Client: The target is a DUF3347 domain-containing protein from Bacteroidota. Its site mixes acidic side chains with methionines and aromatic rings, across helices and loops. How does a binder satisfy the charges while covering the greasy parts?

Consultant: That depends on where each side chain lands. Every structure and binding effect here is a computed estimate, not a measurement.

Client: The target sequence is: MKKYIITALFSLFAIASVSAQLKSDAQVSKLYQNYISIKDALASDNADKTSKAATEFIKTASAIDYKILSEGNVNTLKKDATAISNASDIAVQRETFFNLSDNMIALTKQFKISANPVFVQYCPMADGSWLSNEKKIINPYYGSSMLSCGSVKSEIK

The starting minibinder, 66 residues long and our first parent sequence, is: DEERRRAIRKARFMARRMARRARVFLQRMRLLIRRGRFDQARRVYRDFMGRLSYRLYRLEQVLRQI

Backbone model:
Amino acid sequence: MKKYIITALFSLFAIASVSAQLKSDAQVSKLYQNYISIKDALASDNADKTSKAATEFIKTASAIDYKILSEGNVNTLKKDATAISNASDIAVQRETFFNLSDNMIALTKQFKISANPVFVQYCPMADGSWLSNEKKIINPYYGSSMLSCGSVKSEIK
Amino acid sequence: DEERRRAIRKARFMARRMARRARVFLQRMRLLIRRGRFDQARRVYRDFMGRLSYRLYRLEQVLRQI
């Protein structure tokens, strides 16, 4: 009878599901790349570069399909990035970055945000976490004041 | 009433985090002073006080919602 038609339909559904997940991961991966630019600018003590990187983060977040990230999640990310982008004081940018980092870490539980390992890092002096592409500690909350403050807490493969 | 309860929970969270940061700061200060790293101690003190000042300002805003 039509057994191979049923098998083909399940195969097409499985292929479509994998393709949709890969596209979802790619959109969130772009957001992660923008997040890393904010982190690196903060680590370099550069408020202007931080603001510009946050503007790119907003553009990427605004382009993400709400079916991939809920409107509430996108709005929360954009609220923090907007506050960073609008601030001229790096202390304000860093204070806002705590919440942005926590929300980006939460996304790693739903999405593969990078093809390479991603590290959750933590500084006790800041009582704050961040994501990094590298094990080397380059602290965004302190920059040159305590650039190596922290340790790797976990690795996301 | 739910807004007030949310503000109370937020204030408690902020206060606990400030307390944890203060404990770490004091531990660091004690170490720097014991090792004679006085220039570093002064820098760490100024940085901590600046961050604390802004955090207390934000806490005040939350407390006004209660």

Take R21Y+R55N. Binder Arg21, in helix 1, rests on target Phe98 and hydrogen-bonds to the Ala126 backbone; binder Arg55, in helix 2, forms a salt bridge with target Glu95. Improvement or regression?

Consultant: A large predicted regression, with no reliable pose. Both swaps remove positive charge near an acidic surface, which may matter, but their effects can't be separated.

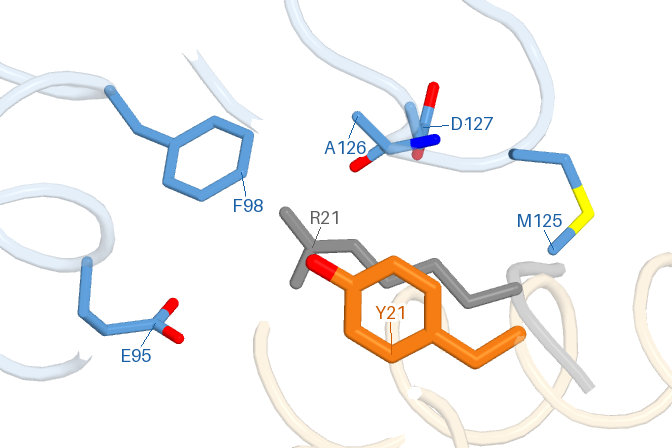
R21Y overlaid on the parent's pose near target Glu95, Phe98, Ala126 and Asp127, with the old side chain gray, the new orange and target residues blue. Here and below, any dashes link polar atoms that lie close in one sampled model; some don't hold up in repeat predictions, and the text doesn't count them.

Client: What would you expect from R55M alone, replacing that partner of target Glu95?

Consultant: Expect much weaker binding, likely. The prediction settles on no particular arrangement. Methionine keeps the length but not the charge, so this parent may depend on the salt bridge.

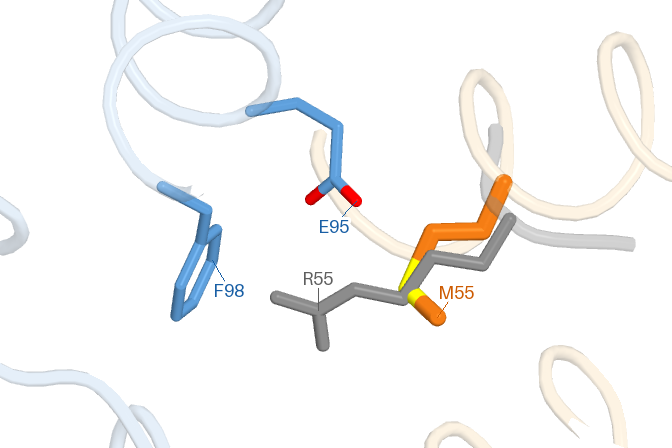
R55M beside target Glu95 and Phe98.

Client: Tell me if D47E+Y54W+R58Y compromises binding. In binder helix 2, Asp47 touches target Tyr142, Tyr54 lies against Val92 and Glu95, and Arg58 pairs with Glu95.

Consultant: Yes, predicted binding is badly compromised, and the docking becomes uncertain. Bulkier rings or the lost salt bridge could each be responsible.

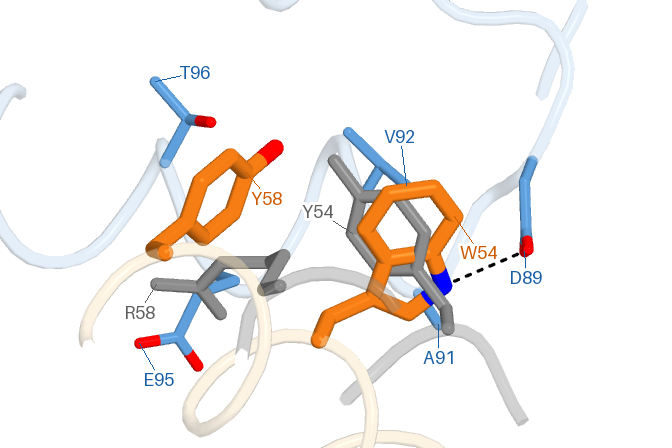
Y54W+R58Y near target Ala91, Val92, Glu95 and Thr96.

Client: How would you characterise the impact of L31F+D47P on the bound state? Binder Leu31 has no steady contact, while Asp47 meets target Tyr142.

Consultant: The modelled bound state is destabilised. Phe31 finds no lasting partner and Pro47 still meets target Tyr142. Binder Arg17 trades target Asp127 for Asp102, and binder Val24 loses target Pro124, despite new contacts from binder Arg21 and Val44. Proline may distort helix 2, though it isn't tested alone.

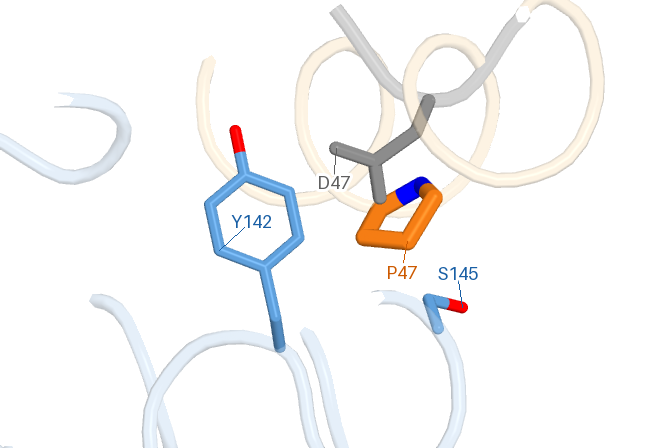
D47P beside target Tyr142 and Ser145.

Client: Binder Arg51 touches target Tyr142 and hydrogen-bonds to the Tyr141 backbone, but sits near the like charge of Arg94. Is R51M an improvement or a regression?

Consultant: A large predicted regression, leaving no trustworthy pose. Removing the repulsion is apparently insufficient in this parent, perhaps because the hydrogen bond goes too.

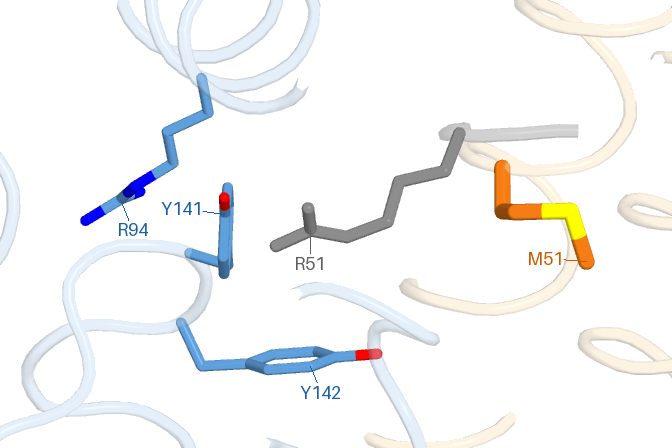
R51M overlaid on the parent's pose near target Arg94, Tyr141 and Tyr142.

Client: What should I expect from F25Y+D47K? Binder Phe25 grazes target Met125, and Asp47 leans on Tyr142.

Consultant: Probably far weaker binding, with the binder's placement unresolved. Lysine reverses a charge on an already arginine-rich binder, but the added hydroxyl at 25 could also contribute.

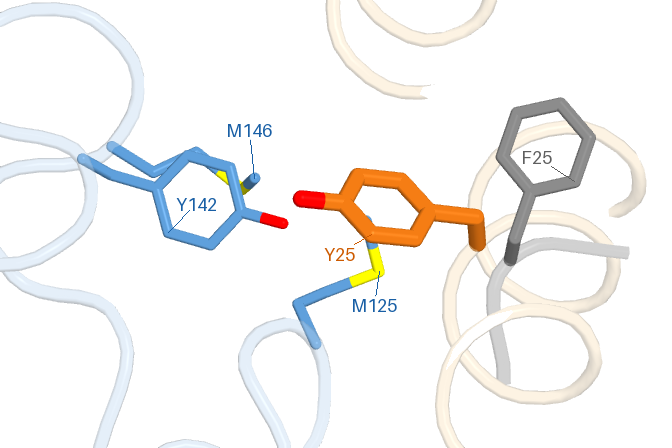
F25Y overlaid on the parent's pose near target Met125, Tyr142 and Met146.

Client: Does R17S+V24M+D47A compromise binding? Binder Arg17 holds target Asp127 through a salt bridge and a backbone hydrogen bond, Val24 sits against Pro124 and Met125, and Asp47 against Tyr142.

Consultant: Yes, severely in the prediction, which offers no dependable complex. Serine cannot make the salt bridge and methionine may crowd the target loop, but no swap is isolated.

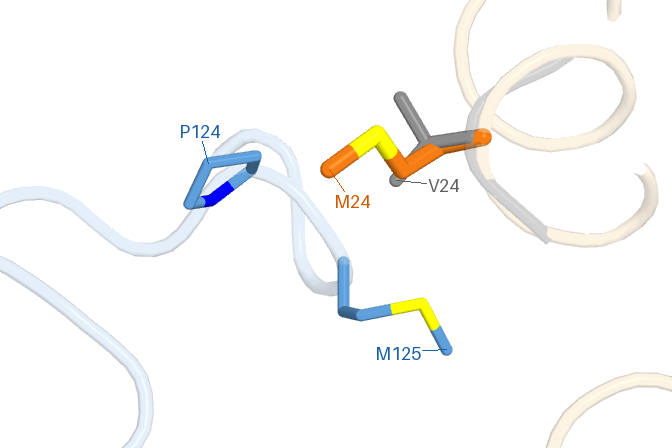
V24M overlaid on the parent's pose near target Pro124 and Met125.

Client: How does R20F+V44M+R55Q affect the bound state? Binder Arg20 pairs with target Asp127, Val44 brushes Met125, and Arg55 pairs with Glu95.

Consultant: It is predicted to be strongly destabilised, with no clear docking position. Giving up salt bridges on both helices is a plausible cause.

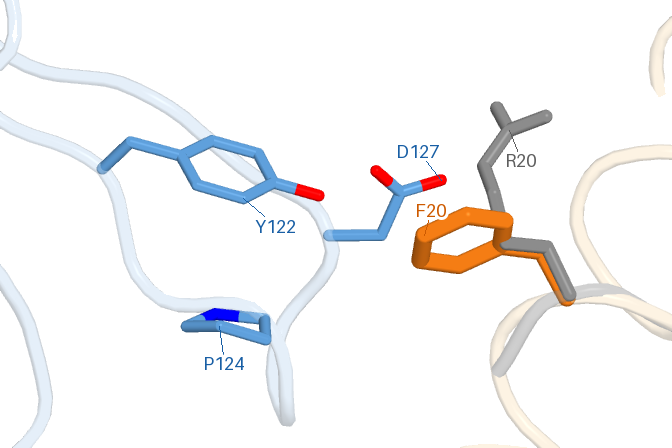
R20F overlaid on the parent's pose near target Tyr122, Pro124 and Asp127.

Client: Is A22S+V24A+R51M an improvement or a regression? Binder Ala22 has no steady contact, Val24 touches target Pro124 and Met125, and Arg51 lies by Arg94, Tyr141 and Tyr142.

Consultant: A large predicted improvement, and this variant becomes the parent sequence. Met51 nestles among target Ala91, Arg94, Glu95, Phe98 and Tyr142, without the charge repulsion. Ala24 keeps target Met125, and Ser22 stays out of contact. Binder Arg28 and Gln40 now reach target Met146, with Gln40 also hydrogen-bonding to the Ser145 backbone.

Since R51M alone fares badly, the accompanying swaps matter. Perhaps the smaller residue at 24 lets the helices settle so that methionine fits, though Ser22 may contribute.

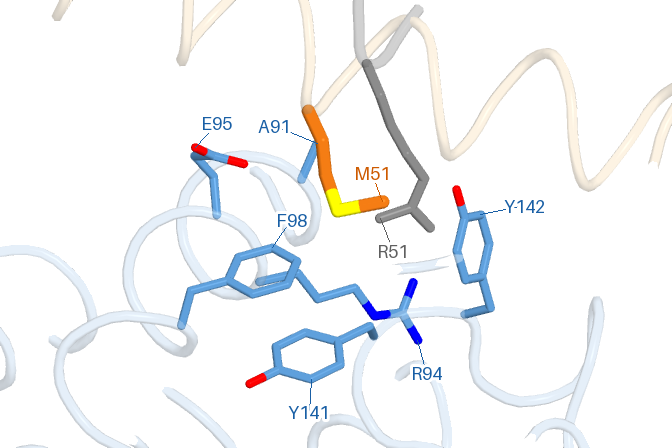
R51M among target Ala91, Arg94, Glu95, Phe98, Tyr141 and Tyr142.

Client: What would you expect from R35S+R55M on this parent? Binder Arg35 has no regular partner; Arg55 pairs with target Glu95.

Consultant: Expect stronger binding, probably, so both swaps carry forward. Met55 lies against target Glu95, and Ser35 makes no steady contact. Binder Arg17 gains a salt bridge to target Glu95 and contacts with Phe98 and the Ala126 backbone, while binder Val44 loses target Met125 and binder Met51 loses Glu95.

R55M is costly in the starting design, so context seems decisive. The improved interface may no longer need that arginine, although R35S could share the credit.

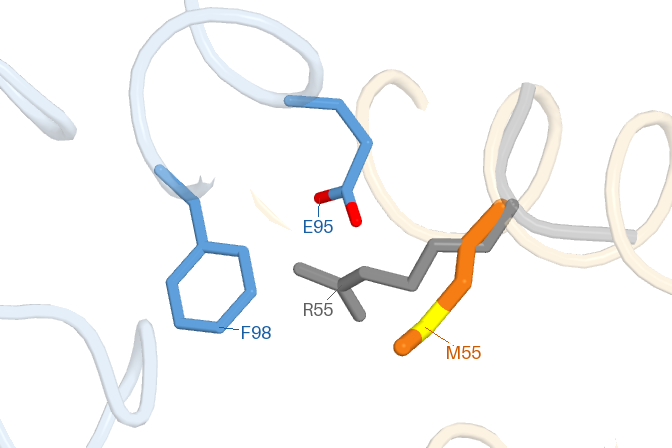
R55M near target Glu95 and Phe98.

Client: Tell me if G50L+M51L compromises binding. Binder Gly50 skims target Ala91, and Met51 contacts Ala91, Arg94, Tyr141 and Tyr142.

Consultant: Yes, predicted binding suffers greatly, and no convincing pose emerges. There may be no room for a side chain at 50, or branched leucine may fit worse than flexible methionine at 51.

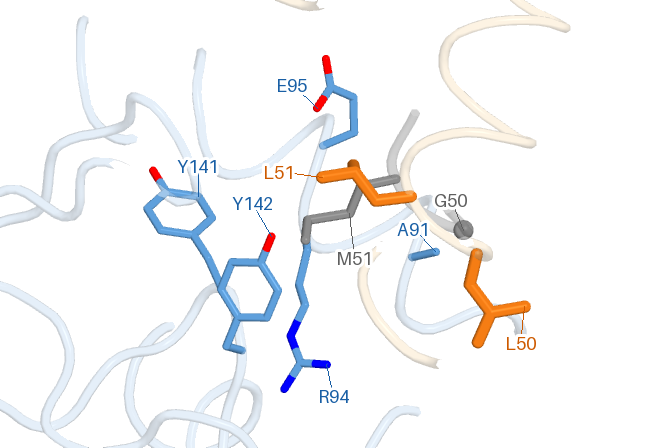
G50L+M51L near target Ala91, Arg94, Glu95, Tyr141 and Tyr142.

Client: How would you characterise the bound state with F25E+Q40N? Binder Phe25 is at the fringe of target Met125; Gln40 bonds to the Ser145 backbone and touches Met146.

Consultant: Heavily destabilised in the model, which cannot place the binder with confidence. Asparagine may be too short for that hydrogen bond, and glutamate would put a charge beside greasy target Met125.

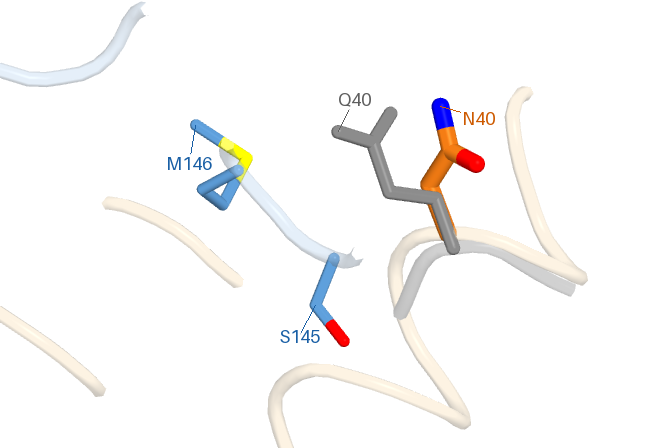
Q40N overlaid on the parent's pose near target Ser145 and Met146.

Client: Binder Arg20 forms a salt bridge with target Asp127, and Arg43 only just reaches Ser145. Is R20E+R43Q an improvement or a regression?

Consultant: A large predicted regression, without a well-defined complex. Turning attraction to target Asp127 into repulsion is the likelier cause, although R43Q comes with it.

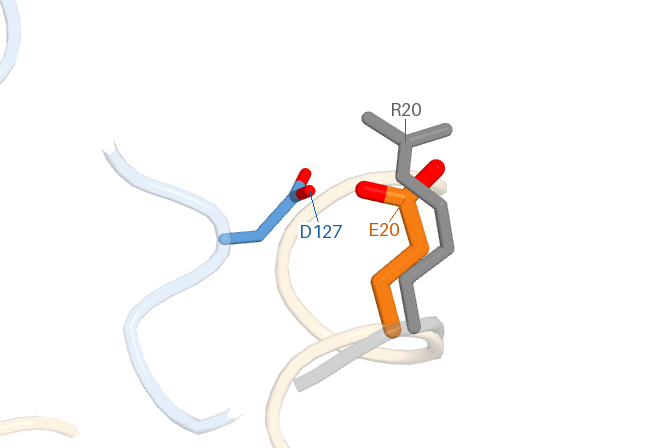
R20E overlaid on the parent's pose near target Asp127.

Client: What would you expect from R28A? Binder Arg28 lies across target Met125 and Met146.

Consultant: Likely stronger binding, and this variant becomes the parent sequence. Ala28 retains target Met125. Binder Val44 gains target Tyr142, and binder Met51 regains Glu95. However, binder Arg17 loses target Glu95, Phe98 and Ala126, and binder Lys10 approaches the like charge of target Lys79. A small, nonpolar, helix-favoring side chain presumably suits the methionine patch better than a long charged one.

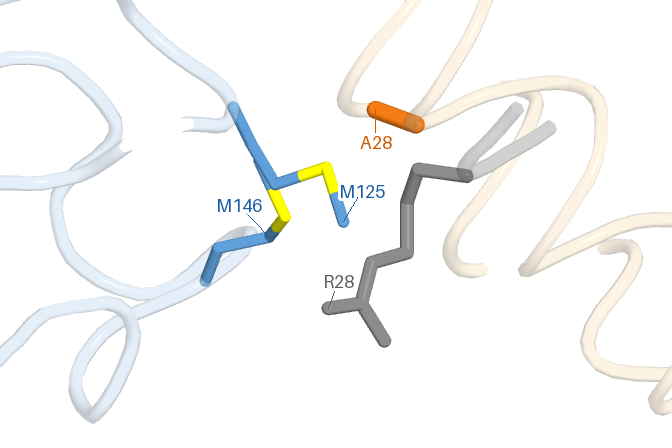
R28A beside target Met125 and Met146.

Client: Does D47Y compromise binding? Binder Asp47 now rests on target Tyr142 and hydrogen-bonds to Ser145.

Consultant: Yes, the predicted loss is large. Tyr47 makes only glancing contact with target Arg94, Tyr142 and Ser145. Binder Met51 gains target Phe98 but loses Ala91 and Tyr142. The ring seems to disturb nearby packing while forfeiting aspartate's hydrogen bond.

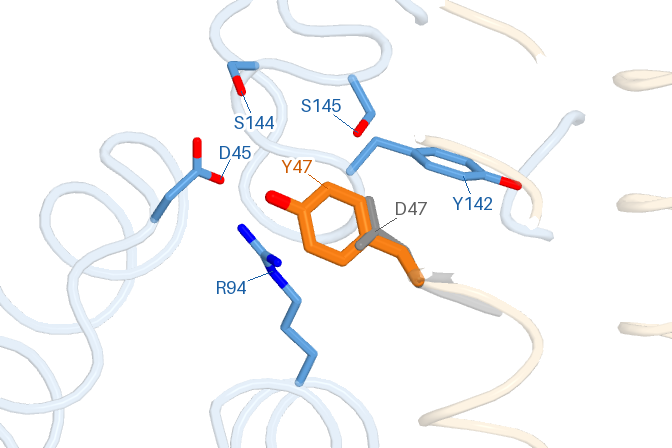
D47Y near target Arg94, Tyr142, Ser144 and Ser145.

Client: What does V44E do to the bound state? Binder Val44 sits against target Tyr142, Ser145 and Met146.

Consultant: The computed bound state is greatly destabilised, and the pose becomes unreliable. A carboxylate in this largely nonpolar spot would probably shed water without finding a compensating charge.

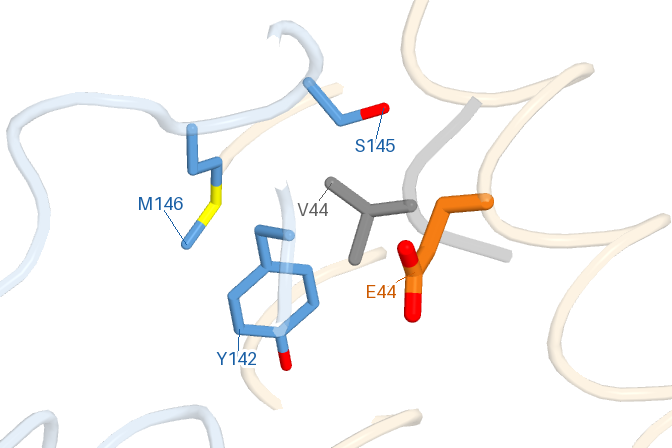
V44E beside target Tyr142, Ser145 and Met146.

Client: Is R17P+A24D an improvement or a regression? Binder Arg17 now pairs with target Asp102, and Ala24 touches Met125.

Consultant: A large predicted regression. Pro17 holds no steady contact, and Asp24 sits near the like charge of target Asp127. The lost salt bridge, the repulsion and proline's strain on helix 1 could all contribute.

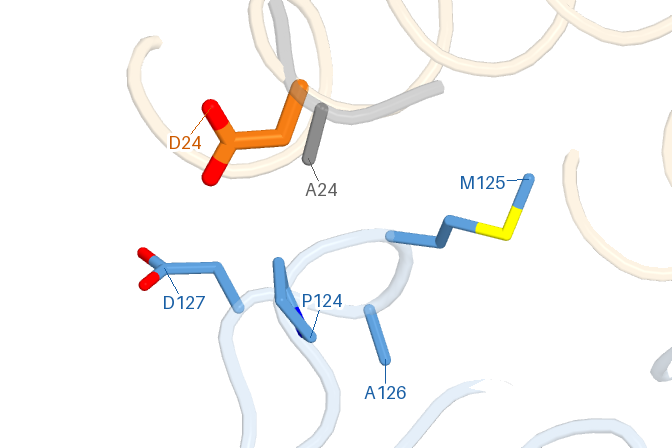
A24D near target Pro124, Met125, Ala126 and Asp127.

Client: Which design comes out best overall?

Consultant: The one carrying A22S+V24A+R28A+R35S+R51M+R55M. It is predicted to bind far better than the start, with a confidently modelled interface.

Its sequence is: DEERRRAIRKARFMARRMARRSRAFLQAMRLLIRSGRFDQARRVYRDFMGMLSYMLYRLEQVLRQI

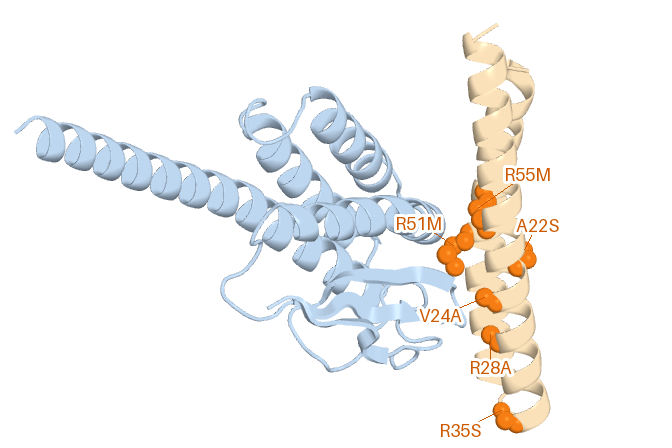
The final complex, with the target pale blue, the binder pale orange and side chains that differ from the start as orange spheres.

Client: So what does this target want from a binder?

Consultant: The predictions favor positive charge facing its acids and compact nonpolar groups facing its methionines. On binder helix 1, Arg17, Arg20 and Arg21 pair with target Asp102, Asp127 and Glu95 respectively, with Arg21 also covering Phe98. Small alanines at binder positions 24 and 28 join Leu31 against target Met125.

On helix 2, they favor Gln40 and Asp47 as hydrogen-bond partners for target Ser145, and Val44 against target Tyr142 and Met146. Binder Met51 fits among target Ala91, Arg94, Glu95 and Tyr142, while binder Tyr54 and Met55 cover target Glu95. Both methionines are favored only in company with other swaps.

They disfavor an acid at binder position 44 and a large ring at 47. With less certainty, because the swaps come in groups, they also argue against acids at 20 or 24, leucines at 50 and 51, and proline within either helix.